Mutating a nanobody against a GreA/GreB C-terminal domain-containing protein

The starting design is a nanobody (VHH) modelled against a transcription elongation factor GreA/GreB C-terminal domain-containing protein from Gammaproteobacteria. All structures and binding effects here are computed, and none has been measured.

Target: MYRKKQLREIDRRIRYLVKRLEVVKAVDKKPADQSRIFFGAWVELEDLDAGGIEVYRLVGADEIDIDRGWISVDSPMAKALLKKQEGDEVIVSRPKGETCFEVSRVSYDPF

Starting nanobody: QVQLVETGGGLVQAGGSLRLSCVASGGTSSIYSVGWFRQAPGKERDFVAGILAVDGSTYYQDSVKGRFTISRDNAKNTVYLQMNSLKPEDTAVYYCKAQLKRPTRYSPPEDVWGRGTLVTVSS

Numbering runs sequentially along each chain. The nanobody's CDR2 lies against hydrophobic target residues, including I66, M77 and V92, while Y32 in CDR1 rests on the target's E54 and Y56. CDR3 brings positive charges to the target's E44, D47, E54 and D67. Each variant mutates the template, the best nanobody up to that point, and is compared with it.

Q: What happens with Q to L at position 99 and R to G at position 105, both in CDR3?

A: The modelled interaction gets weaker. L99 still touches the target's D67 but cannot keep glutamine's hydrogen bond to its backbone, and G105 gives up the salt bridge with the target's E44. The effects cannot be separated, and neither mutation is kept.

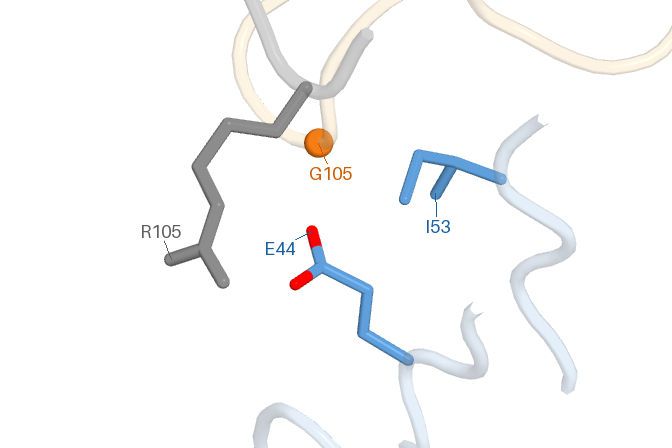
R to G at position 105 near target E44 and I53, with the old binder overlaid on the new pose; the old side chain is gray, the new orange and target residues blue. The close-ups each come from a single predicted structure, whose polar contacts are dashed; some don't hold up in repeat predictions, and the text doesn't count them.

Q: What about Y to L at position 32 in CDR1, with S to T at position 57 in CDR2?

A: The pair is predicted to be neutral, so the template stays. L32 retains the target's E54 but loses Y56, while position 57 only grazes the target's S75 and P76 either way. An aromatic ring at 32 appears dispensable here.

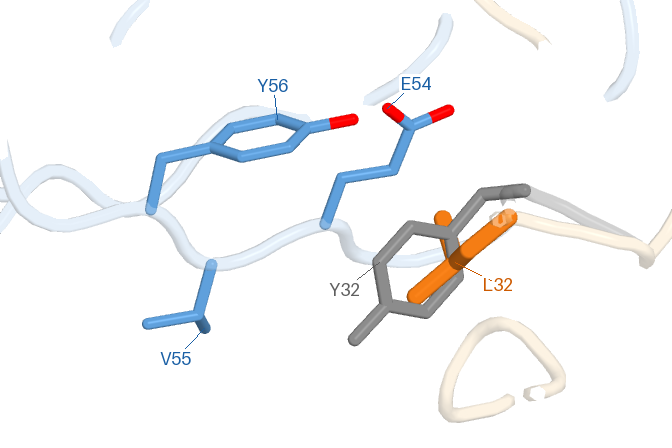
Y to L at position 32, with target E54, V55 and Y56.

Q: How does R to E at position 102 in CDR3 fare?

A: It is expected to reduce affinity and is dropped. The backbone hydrogen bond to the target's I53 survives, so the direct contact does not explain the result. The charge reversal may be unwelcome near the target's R12 and R15.

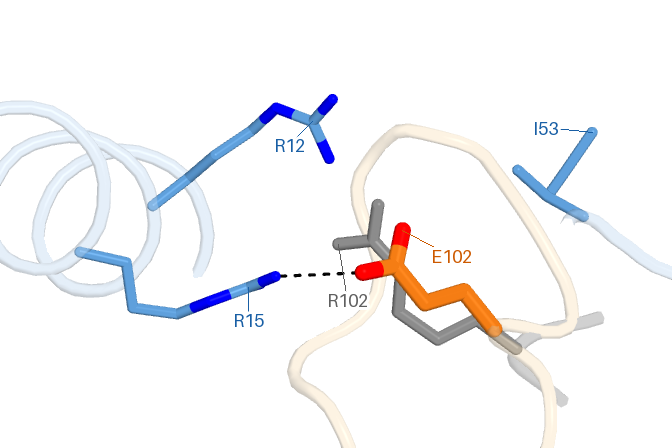
R to E at position 102 with target R12, R15 and I53, the old binder overlaid on the new pose.

Q: What does Y to T at position 59 in CDR2 do?

A: Predicted binding is about the same, and the template stands. The smaller threonine keeps the target's I66 but no longer reaches I64. The nanobody's S33 and F47 lose I66, while its Y32 gains contacts with the target's V55 backbone and G69, perhaps in compensation.

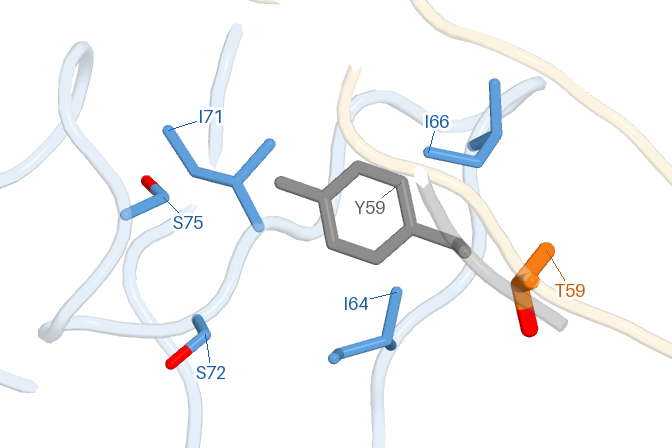
Y to T at position 59, with target I64, I66 and I71.

Q: And T to Y at position 104 in CDR3?

A: This is predicted to be neutral and is not adopted. Both residues merely brush the target's I53, so the large ring apparently finds little to engage.

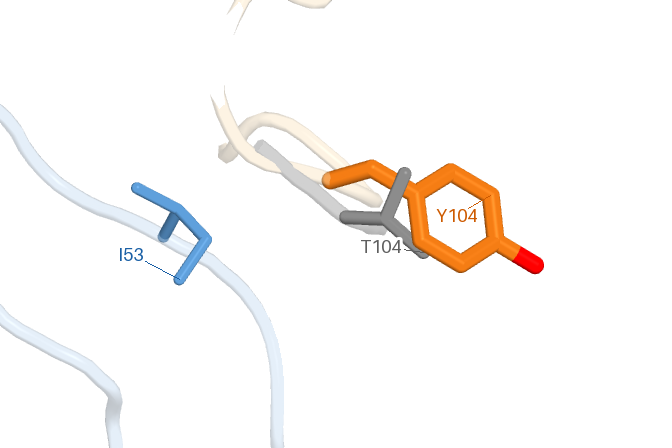
T to Y at position 104 beside target I53.

Q: What follows from G to A at position 50 in CDR2?

A: It is predicted to diminish binding, so glycine stays. Either residue hardly meets the target's I66, but the pose shifts and the nanobody's S33 and F47 lose that isoleucine. Those same losses were tolerated with T59, so the shift may matter more, with even a methyl group disturbing the fit.

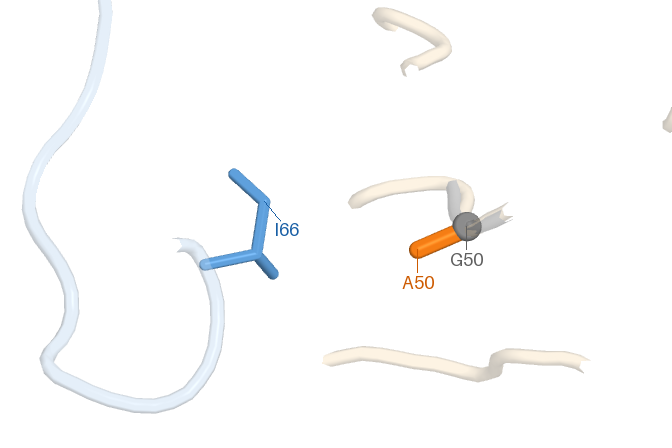
G to A at position 50 near target I66, the old binder overlaid on the new pose.

Q: What about R to M at position 105?

A: Expected affinity is essentially unchanged, and the template remains. Methionine forfeits the salt bridge with the target's E44, which suggests that the bridge contributes little. The earlier double mutation may therefore have suffered from L99 or from glycine's flexibility.

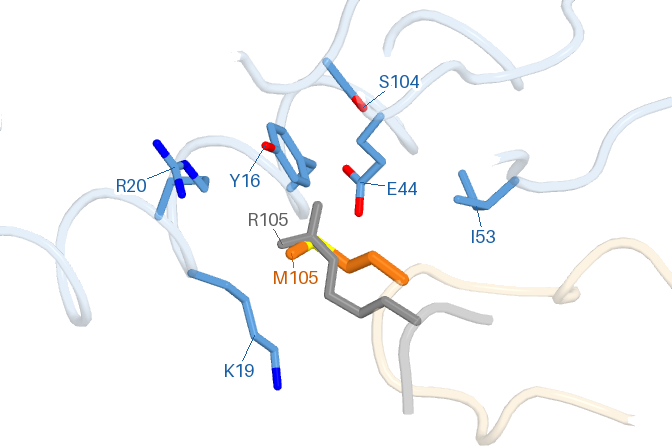
R to M at position 105, with target residues including E44 and I53.

Q: How do Y to F at position 32 and T to N at position 104 fare together?

A: The modelled interaction gets stronger, and this variant becomes the template. F32 keeps the target's E54 and Y56 and adds G69, while N104 stays at the fringe of the target's I53. Removing the hydroxyl may let the ring settle better, though neither mutation is tested alone.

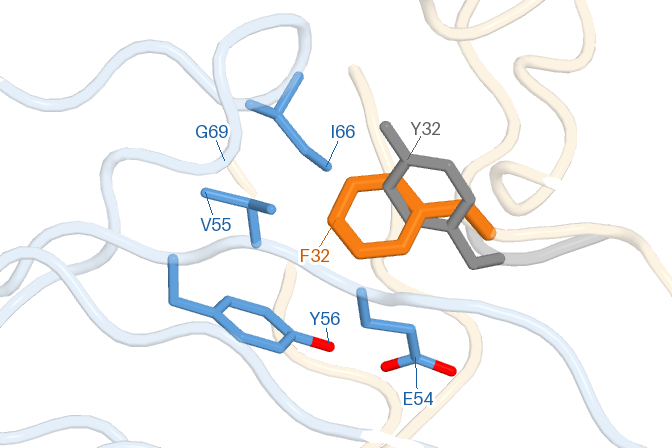
Y to F at position 32 with target E54, Y56 and G69, the old binder overlaid on the new pose.

Q: What comes of D to V at position 55 in CDR2, with R to K at position 102?

A: The pair is predicted to be strongly deleterious and is discarded. Valine touches the target's M77 and V92, but loses P76 and aspartate's hydrogen bond to the M77 backbone. K102 keeps the backbone pairing with the target's I53, yet lacks the hydrogen bond to Y16 and contact with V55 that arginine makes in this template. Either set of losses could be responsible.

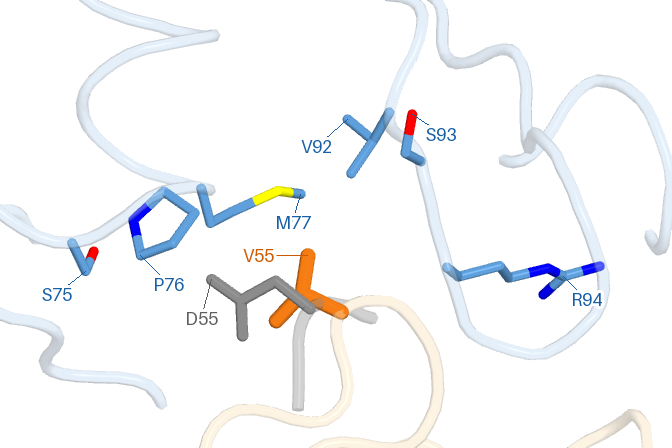
D to V at position 55, with target P76, M77 and V92.

Q: What does Q to R at position 99 do?

A: It is expected to enhance affinity, and R99 joins the template. Arginine preserves the hydrogen bond to the target's D67 backbone and also lies against that residue, while the nanobody's S33 gains a hydrogen bond to it. A long, positive hydrogen-bond donor plausibly suits this acidic spot, although no salt bridge from R99 appears.

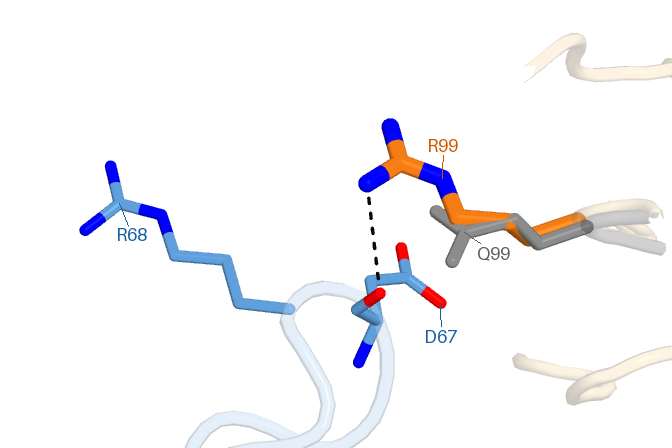
Q to R at position 99, with target D67 and R68.

Q: What about F to R at position 32, with R to K at position 105?

A: The modelled interaction gets much weaker, and both are rejected. R32 hydrogen-bonds to the target's backbone at I66 and D67 but abandons Y56 and G69, and the nanobody's S33 loses its bond to D67. K105 loses the bridge to the target's E44. Since methionine lost that bridge without a predicted cost, position 32 is the likelier cause.

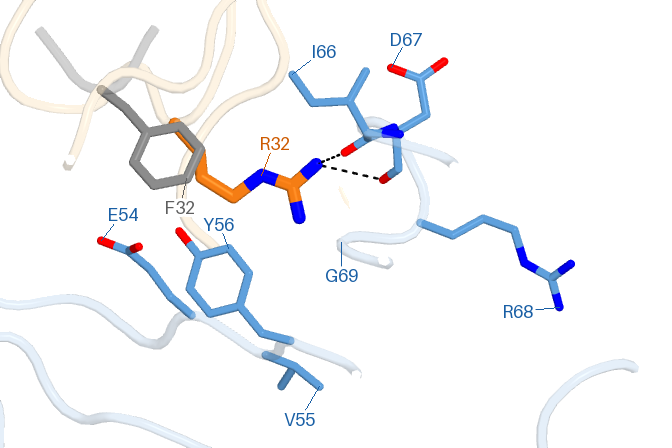
F to R at position 32, with target E54, Y56, I66, D67 and G69.

Q: What happens with S to T at position 33 in CDR1 and Y to E at position 59?

A: Together they are predicted to boost binding, and both enter the template. T33 keeps the hydrogen bond to the target's D67 and, with its extra methyl group, touches I66. E59 lies along the target's I64, D65 and I66 and hydrogen-bonds to the I66 backbone. These gains seem to outweigh its closeness to the like-charged D65, though the credit cannot be divided.

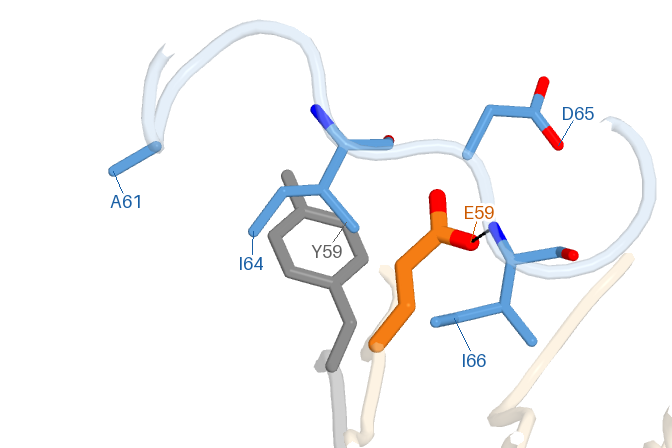
Y to E at position 59, with target I64, D65 and I66.

Q: How do F to K at position 32 and V to H at position 54 in CDR2 fare?

A: They are expected to reduce affinity sharply, leaving the template as it is. K32 loses the target's G69 while bonding to its V55 backbone. H54 hydrogen-bonds to the target's E54 and keeps M77 and F101, but loses V92. The nanobody's T33 also loses its bond to the target's D67, although R99 gains a salt bridge there. New polar contacts may be poor substitutes for a hydrophobic fit.

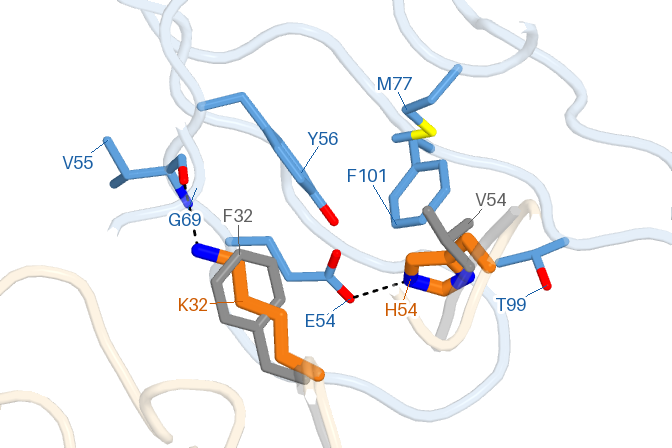
V to H at position 54 and F to K at position 32, with target E54, Y56, G69, M77 and F101.

Q: What about G to F at position 50, with D to K at position 55?

A: This pair is predicted to be highly deleterious and is set aside. The complex cannot be modelled reliably, so the new contacts are unknown. Phenylalanine brings bulk where even alanine was unfavorable, and lysine cannot accept a hydrogen bond from the target's M77 backbone as aspartate can. Either might disrupt the fit.

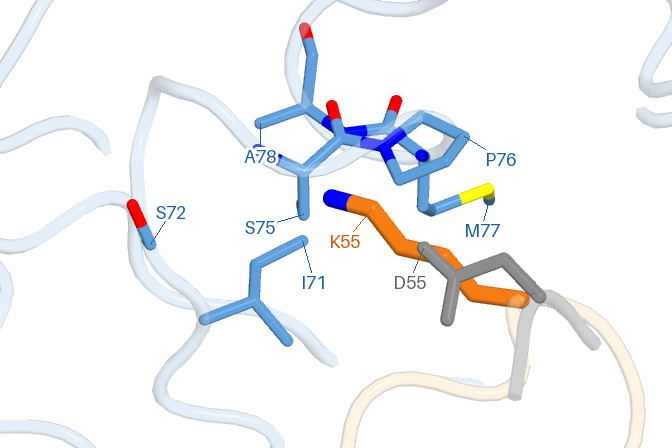
D to K at position 55 near target P76 and M77, the variant overlaid on the earlier design's pose.

Q: What follows from F to N at position 32 and E to Y at position 59?

A: The modelled interaction becomes far weaker, and neither is kept. N32 hydrogen-bonds to the target's Y56 but loses the ring's contact with Y56 and G69. Y59 reaches the target's I71 but gives up the I66 backbone bond, and the nanobody's T33 loses its bond to the target's D67. Tyrosine served at 59 in earlier templates, which casts suspicion on N32 without isolating it.

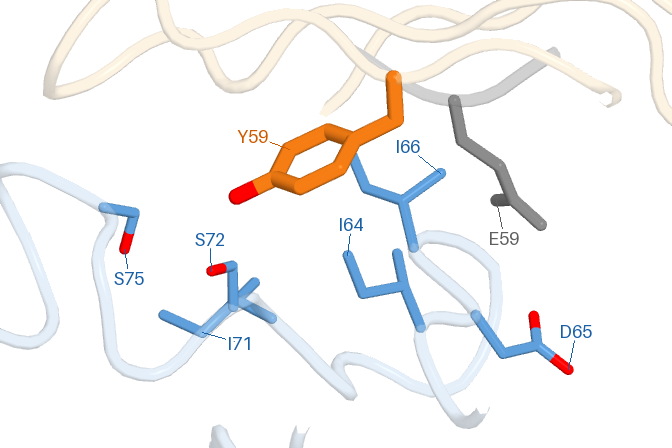
E to Y at position 59, with target I64, D65, I66 and I71.

Q: What do K to I at position 97 and K to R at position 101, both in CDR3, do?

A: They are predicted to diminish binding greatly and are not retained. In the template, K97 forms a salt bridge with the target's D67, and K101 with its D47 and E54. The variant has no dependable placement, so any explanation is tentative: isoleucine removes a charge, and arginine keeps one but changes its shape.

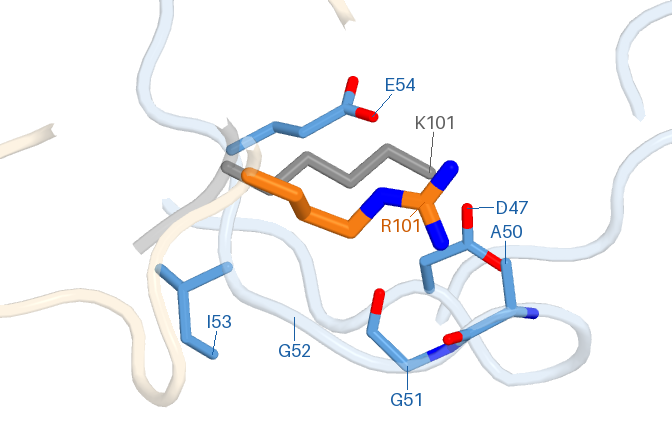
K to R at position 101 near target D47 and E54, the variant overlaid on the earlier design's pose.

The best design overall carries Y to F at position 32, S to T at position 33, Y to E at position 59, Q to R at position 99 and T to N at position 104. Its interface is modelled with confidence, and it is predicted to bind far better than the starting nanobody.

Final nanobody: QVQLVETGGGLVQAGGSLRLSCVASGGTSSIFTVGWFRQAPGKERDFVAGILAVDGSTEYQDSVKGRFTISRDNAKNTVYLQMNSLKPEDTAVYYCKARLKRPNRYSPPEDVWGRGTLVTVSS

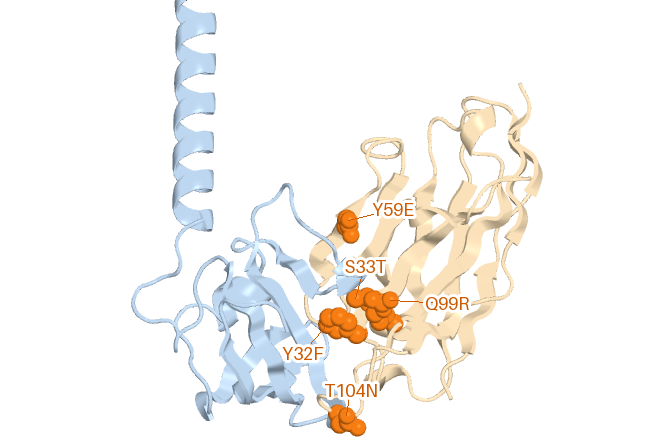
The final complex, with the target pale blue, the binder pale orange and side chains that differ from the start as orange spheres.

What, then, does this target want? The predictions favor hydrophobic side chains at nanobody positions 32, 52 and 54: phenylalanine against the target's E54, Y56 and G69, leucine against Y56 and I66, and valine against M77, V92 and F101. They favor hydrogen bonds to the target's backbone, from D55 to M77, E59 to I66 and R99 to D67. The target's D67 also engages the nanobody's T33 and K97, while K101 meets its D47 and E54. Several of these preferences rest on paired mutations, and position 52 is never varied.

Positions 57, 104 and 105 appear more forgiving. The predictions argue against enlarging G50 or making position 102 acidic and, less directly, against putting R, K or N at 32, putting histidine at 54, or replacing D55 or the lysines at 97 and 101.